# Designing a nanobody against a Rhizobacter DUF3297 protein

The surface our binder covers is a stretch of β-strands, bordered by loops and a short helical turn, with both hydrophobic and charged side chains. It belongs to a DUF3297 family protein from Rhizobacter sp. All structures and binding outcomes here come from computational prediction, not from measurement.

Target sequence: MNEAKQAPDMPDRLSVDPRSPHHDAAVFEHEIGIRLNGKERFDVEEYCISEGWVKVPAGRALDRKGQPLTIKLKGKVEAFYR

Starting nanobody: QVQLQESGGGLVQAGGSLRLSCAASGRTYSIRDNGWFRQAPGKEREFVAAISSNGGSTNYADSVKGRFTISRDNAKNTVYLQMNSLKPEDTAVYYCAAWGYFRPRGEFDYWGQGTQVTVSS

A model of the two together, with the target as the first chain:
């Protein structure tokens, strides 16, 4: 039987990008939701609760290095385990 | 952001086998799980199978259990659906789907264009 592991404390900052120092595979073993200003968002790629922002894709825009671009949206960030 | 492309559809005799592929490109690191859905003419789209990138968990619709196997090759960003013991009732357009890390399971963000599977009697 594959039981869910005990969920770690929800990190202040978390990124889906495995190359990021803020990626945490143990946290991602669980289902996570993110709210910005009380509204759930599903397109978040990174958040920081203490600094009050989420990073979301900027459409198809690319940065100077040809990598997908994100934008920060400021606000009250809540992260929770489903 | 993520593009999904199905391949491997076609015409096959009842009792036969077919393997579908779904290649992902773009922001593939944002994909947590993949699934297959199908839609027969005049019917609503229905779930077929899903696979998580974490731990290899799989789930199947009752109508395909024991006949279909979902698998993935993370090095190729590709998900497969092996379909054995095909029946005419499996005739449908098959869609690959994917969803990200912060979405409830079963609510897909991205869809492919579909590939036709036709099973003749």
């Amino acid at each position: 039987m594959n039981e869910a592991k005990q969920a770690p404390d929800m990190p202040d900052r978390l990124s889906v990008d495995p190359r990021s120092p803020h990626h945490d595979a143990a946290v991602f073993e669980h289902e996570i939701g993110i709210r910005l200003n009380g509204k759930e968002r599903f397109d978040v790629e990174e958040y920081c609760i203490s600094e009050g922002w989420v990073k979301v894709p900027a459409g198809r825009a690319l940065d100077r290095k040809g990598q997908p671009l994100t934008i920060k949206l400021k606000g009250k960030v809540e992260a929770f385990y489903r | 952001q993520v593009q999904l492309q199905e391949s491997g559809g076609g015409l096959v005799q009842a009792g036969g086998s077919l393997r579908l592929s779904c290649a992902a490109s773009g922001r593939t690191y944002s994909i947590r799980d993949n699934g297959w859905f199908r839609q027969a003419p005049g019917k609503e789209r229905e779930f077929v199978a899903a696979i998580s990138s974490n731990g290899g968990s799989t789930n199947y619709a009752d109508s395909v259990k024991g006949r279909f196997t979902i698998s993935r090759d993370n090095a190729k960003n590709t998900v497969y659906l092996q379909m054995n013991s095909l029946k005419p009732e499996d005739t449908a357009v098959y869609y690959c789907a994917a969803w990200g890390y912060f979405r409830p399971r079963g609510e897909f963000d991205y869809w492919g264009q579909g590939t036709q599977v036709t099973v003749s009697s």

Numbering runs sequentially along each chain, without an antibody scheme. Each step mutates the nanobody and is compared with the running best, initially the starting design.

## The CDR1 and CDR3 loops

Step 1 combines R32H in CDR1 with R105S in CDR3. The starting design has no reliable pose, so neither arginine has known partners. Checked in silico, the pair looks like a downgrade. The variant also lacks a dependable pose, leaving no contacts to explain why.

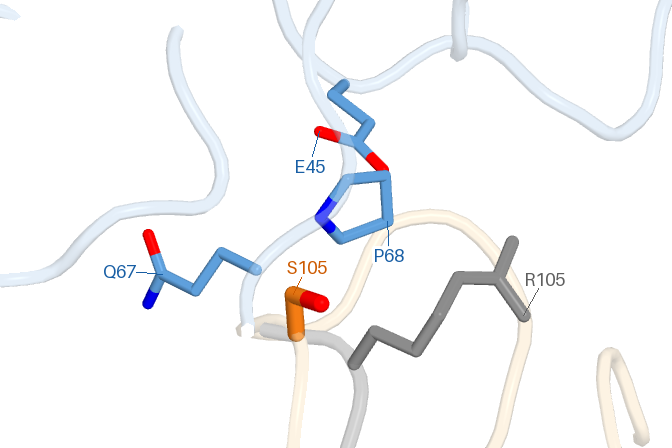
R105S near target Glu45, Gln67 and Pro68, with the old binder laid onto the new pose (old side chain gray, new orange, target blue). These views use one predicted model apiece and draw its polar contacts as dashes; the discussion ignores those that don't recur across predictions.

Step 2 makes S30T in CDR1 and Y101W and F102W in CDR3, again without known contacts. The variant is predicted to engage the target more strongly and becomes the running best. A defined pose appears: Thr30 rests on target Glu45, and Trp101 on Val16 and Phe28. Trp102 lies against target Val16, Ile32, Gly33, Ile34, Phe42, Val44 and Tyr47, hydrogen bonding to the Val44 backbone and, through its own backbone, to Arg82. Large indole rings plausibly suit this hydrophobic patch, though the three mutations share the credit.

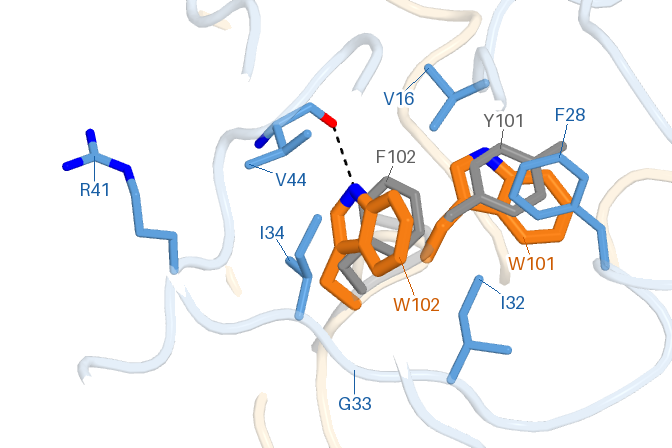
F102W and Y101W with target Val16, Phe28, Ile32, Ile34 and Val44.

## Around target Glu45, Glu31 and Arg82

Step 3 makes Y29R, P104G and R105T. Binder Tyr29 touches target Val16 and Asp17 and hydrogen bonds to Glu45. In CDR3, Pro104 leans on target Arg82, while Arg105 makes a salt bridge and a backbone hydrogen bond with Glu31. The trio greatly weakens predicted binding, and the pose becomes uncertain. Losing the aromatic ring, the rigid proline or the charge pair could each contribute.

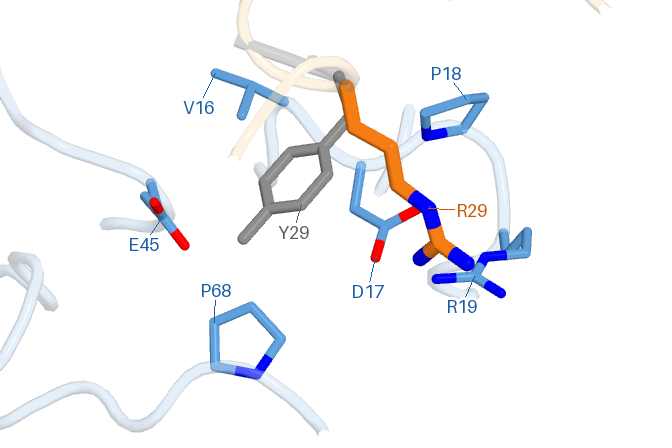
Y29R, laid onto the earlier pose, near target Val16, Asp17 and Glu45.

Step 4 makes R27E, Y29F and T30S in CDR1, where all three old residues contact target Glu45. Arg27 forms a salt bridge with it, lies against Pro57 and Pro68, and hydrogen bonds to the Leu69 backbone. In silico, this looks like a large downgrade, with no trustworthy pose. Glu27 may repel Glu45, and Phe29 lacks the hydrogen-bonding hydroxyl, but we cannot separate these effects.

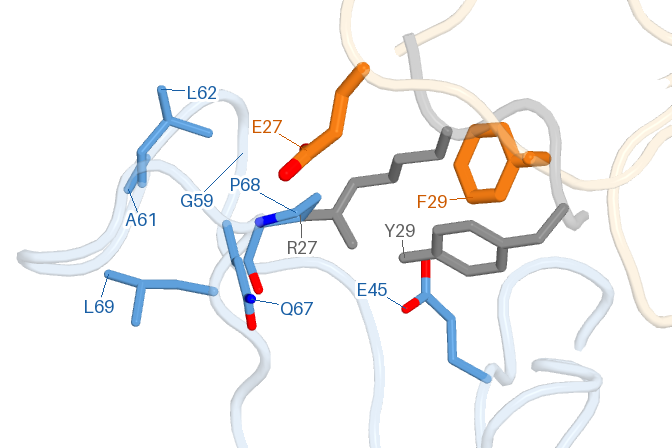
R27E and Y29F, laid onto the earlier pose, near target Glu45, Pro68 and Leu69.

Step 5 pairs R27L with P104E, replacing the partners of target Glu45 and Arg82. The variant is predicted to engage far less strongly than the running best, and its placement is unresolved. Leucine cannot form a salt bridge, and any attraction between Glu104 and Arg82 apparently fails to compensate.

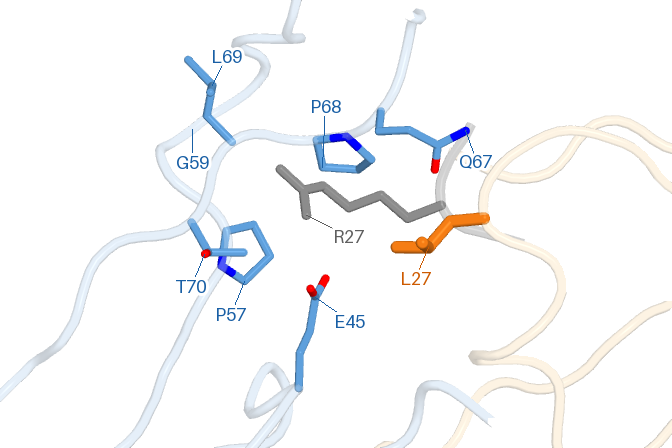
R27L near target Glu45, Pro57, Pro68 and Leu69.

Step 6 makes F108Y at a CDR3 position with no steady target contact. It has essentially no effect on predicted binding and is not kept. Tyr108 also finds no lasting partner, which probably explains the tie.

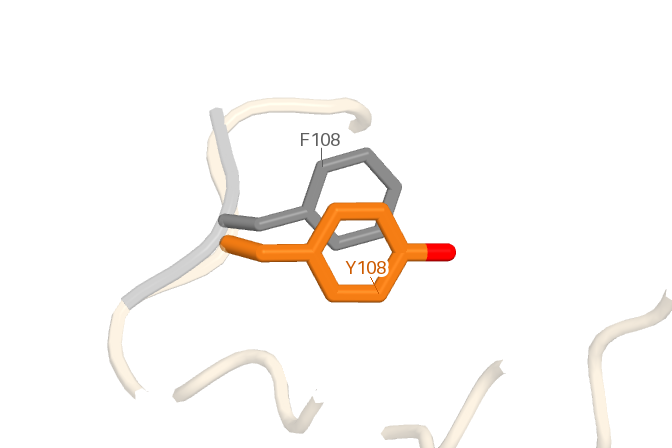
F108Y, with no target residue close enough to draw.

Step 7 makes R27Y alone, replacing the arginine that links target Glu45 and Leu69. Checked in silico, it looks like a major downgrade, and no reliable pose remains. This isolates position 27: bulk and a hydroxyl seem unable to replace a charged group that donates several hydrogen bonds.

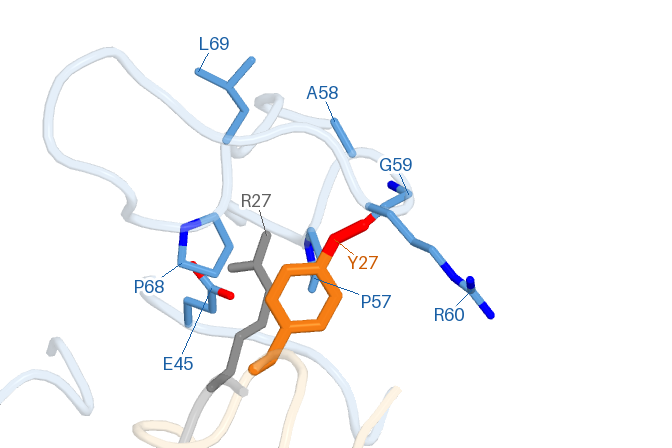
R27Y near target Glu45, Pro57, Pro68 and Leu69.

Step 8 makes P104R, changing the proline beside target Arg82. The variant is predicted to engage less strongly, and its pose is in doubt. Like charges may repel, and removing proline's ring may also loosen CDR3.

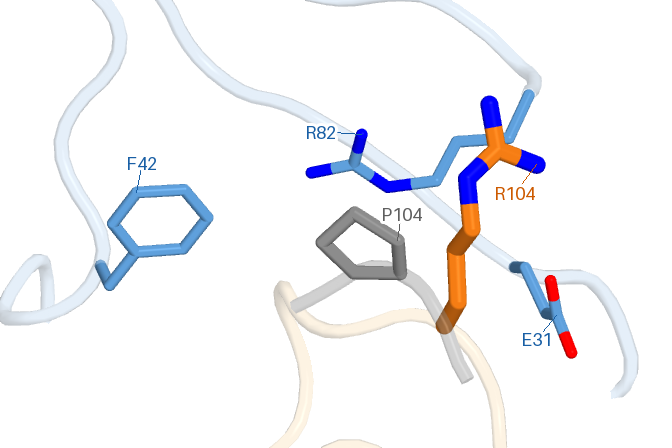
P104R near target Glu31, Phe42 and Arg82.

Step 9 combines P104A and R105K, at the contacts with target Arg82 and Glu31. Together they weaken predicted binding. Ala104 only grazes those two residues, and Lys105 keeps the backbone hydrogen bond to Glu31 but loses the salt bridge. Binder Trp102 trades contact with target Gly33 for Phe28. Even with the charge preserved, the loop seems to fit less well.

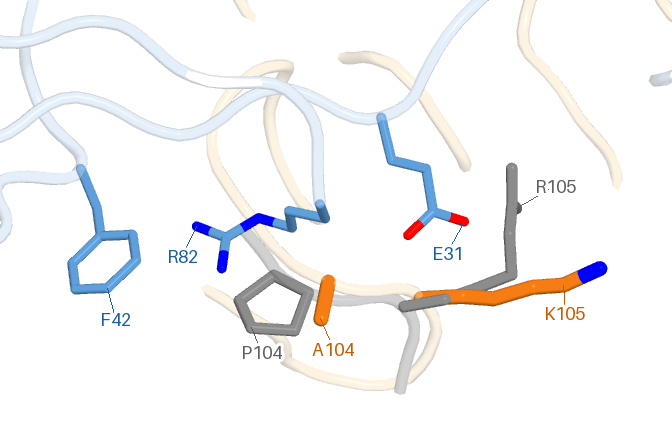
P104A and R105K with target Glu31, Phe42 and Arg82.

Step 10 makes R27I and Y29R, replacing both residues that form polar bonds with target Glu45. In silico, this looks like a steep downgrade, without a convincing pose. Moving the arginine two positions along preserves CDR1's charge but presumably not its geometry.

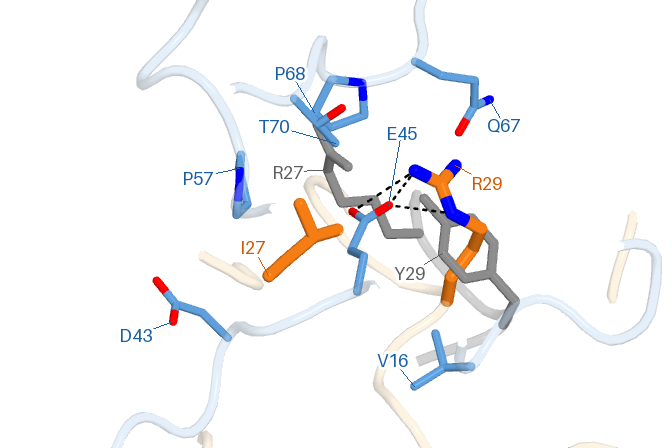
R27I and Y29R near target Val16, Glu45, Pro57 and Pro68.

Step 11 makes R27K and R103A. Arg27 pairs with target Glu45, and Arg103 in CDR3 lies against Phe42. The variant is expected to engage far less strongly and cannot be placed reliably. Lysine may not span both Glu45 and the Leu69 backbone, but shortening residue 103 could equally be responsible.

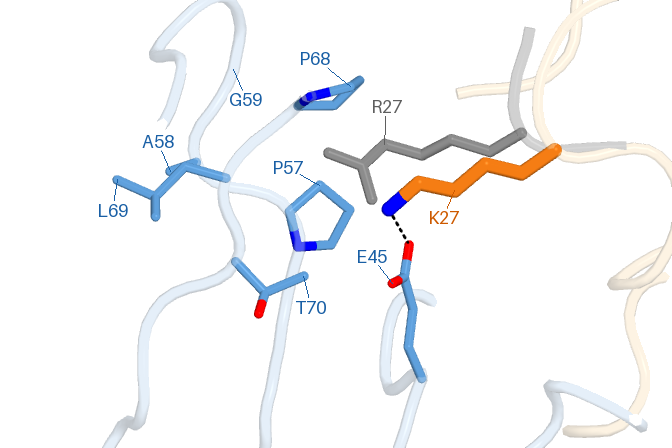
R27K near target Glu45, Pro57, Pro68 and Leu69.

Step 12 makes P104Y and R105Q, again facing target Arg82 and Glu31. The pair sharply weakens predicted binding and leaves the pose undetermined. Glutamine has no charge for the salt bridge, and tyrosine cannot constrain the backbone as proline does; either may matter.

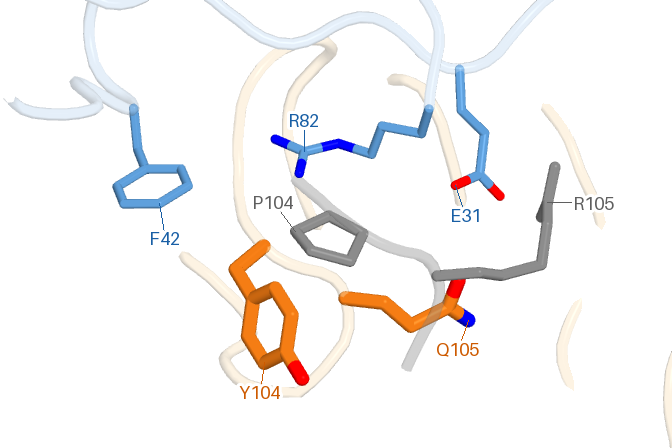
P104Y and R105Q near target Glu31, Phe42 and Arg82.

## The Phe28 turn and neighbouring hydrophobic patch

Step 13 makes W99R and W101V in CDR3. Trp99 has no persistent target contact, while Trp101 touches target Val16 and Phe28. Checked in silico, this looks like a large upgrade, and it becomes the running best. Arg99 forms a salt bridge with target Glu31, as now does binder Arg32, which also hydrogen bonds to the Glu29 backbone. Binder Tyr29 reaches target Pro18, while Arg105 loses its backbone hydrogen bond and Val101 retains only Phe28. The new charge pairs are the likeliest explanation, although neither mutation is tested alone.

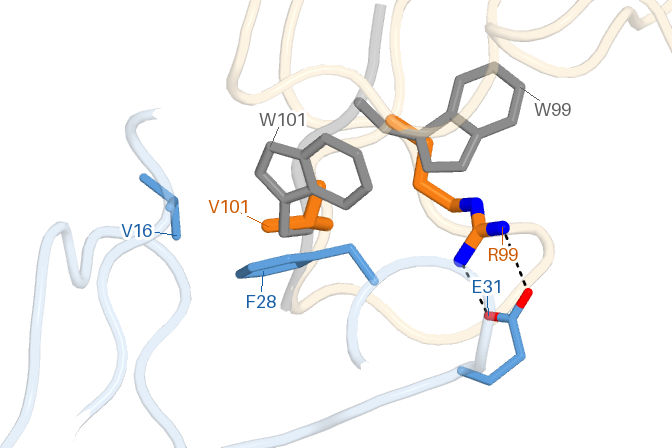
W101V and W99R with target Val16, Phe28 and Glu31.

Step 14 makes V101F, where the valine touches only target Phe28. The variant is predicted to engage more strongly and is carried forward. Phe101 reaches both Val16 and Phe28, suggesting that a ring covers this spot better. Binder Arg32 shifts its hydrogen bonding from the target's Glu29 backbone to those of Phe28 and His30, and Tyr29 leaves Pro18.

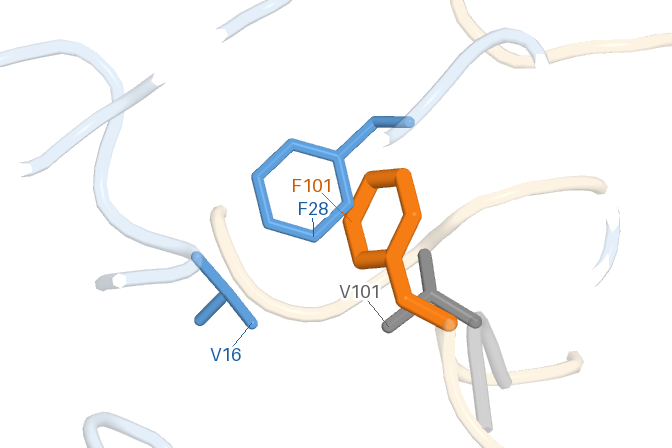
V101F with target Val16 and Phe28.

Step 15 makes W102Q, replacing the tryptophan spread across the hydrophobic patch. It greatly weakens predicted binding. Gln102 keeps both hydrogen bonds and still touches target Ile34, Phe42 and Val44, but loses Val16, Ile32, Gly33 and Tyr47. Binder Arg32 also drops its bond to target His30. With its own hydrogen bonds preserved, position 102 appears to depend on broad nonpolar packing.

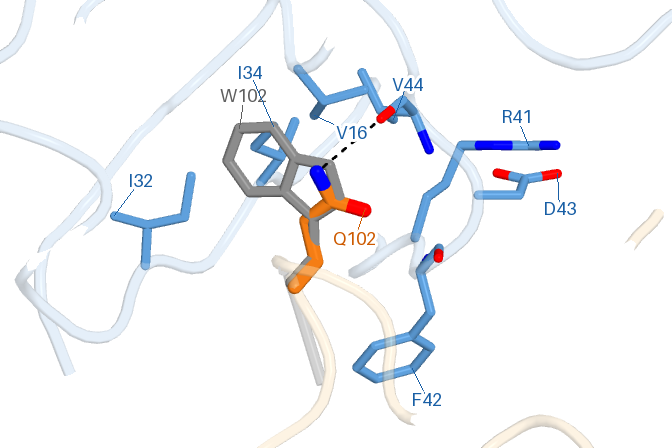
W102Q with target Val16, Ile32, Ile34, Phe42 and Val44.

Step 16 combines F101W and F108Y. Phe101 lies on target Val16 and Phe28, while Phe108 has no steady partner. In silico, the pair looks like an upgrade and is kept. Trp101 touches the same residues and Tyr108 remains unengaged, so the contacts alone do not explain the gain. Since F108Y was neutral in an earlier background, the larger ring at 101 is the more plausible cause.

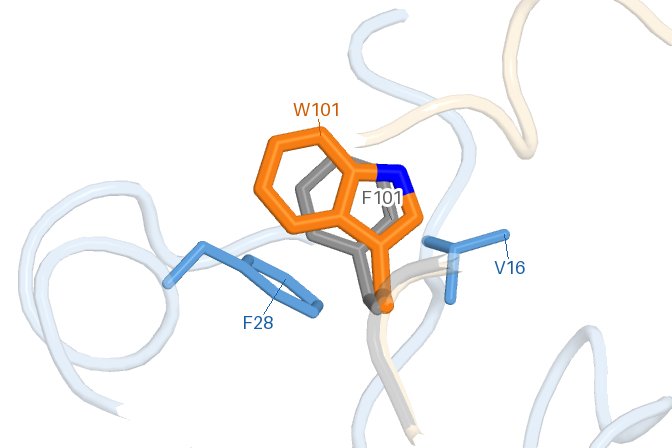
F101W with target Val16 and Phe28.

## The whole interface

The best design overall comes from step 16 and carries S30T, W99R, Y101W, F102W and F108Y. It has a confidently modelled interface and is predicted to bind far better than the start.

Final nanobody: QVQLQESGGGLVQAGGSLRLSCAASGRTYTIRDNGWFRQAPGKEREFVAAISSNGGSTNYADSVKGRFTISRDNAKNTVYLQMNSLKPEDTAVYYCAARGWWRPRGEYDYWGQGTQVTVSS

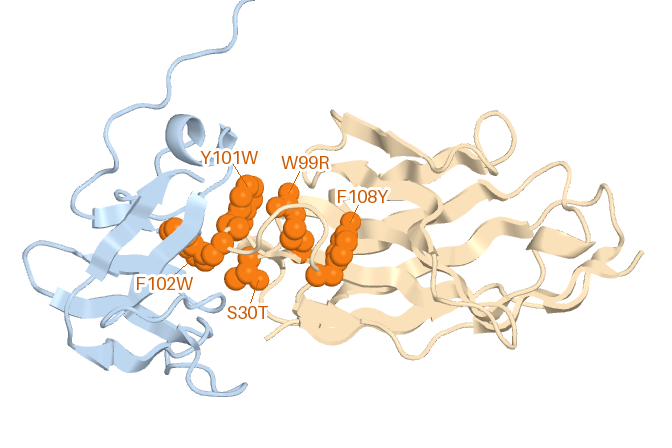
The final complex, with the target pale blue, the binder pale orange and the side chains that differ from the start as orange spheres.

The predictions favor a hydrophobic centre flanked by charge pairs. At the centre, binder position 102 wants a large nonpolar ring, here tryptophan, against the patch around target Ile34 and Val44. Position 101 wants an aromatic ring spanning target Val16 and Phe28.

On one flank, target Glu45 is met by binder Arg27, supported by Tyr29 and Thr30. On the other, target Glu31 is met by binder Arg32, Arg99 and Arg105, with Pro104 resting on target Arg82. The evidence for keeping Arg27 and Pro104 includes single mutations, whereas Tyr29, Arg103 and Arg105 are changed only in combinations.

The predictions argue against a polar side chain at 102, a small one at 101, replacing the proline at 104, or removing the arginines that face the two glutamates. Even the lysine-bearing variants fare worse, so positive charge alone may not be enough.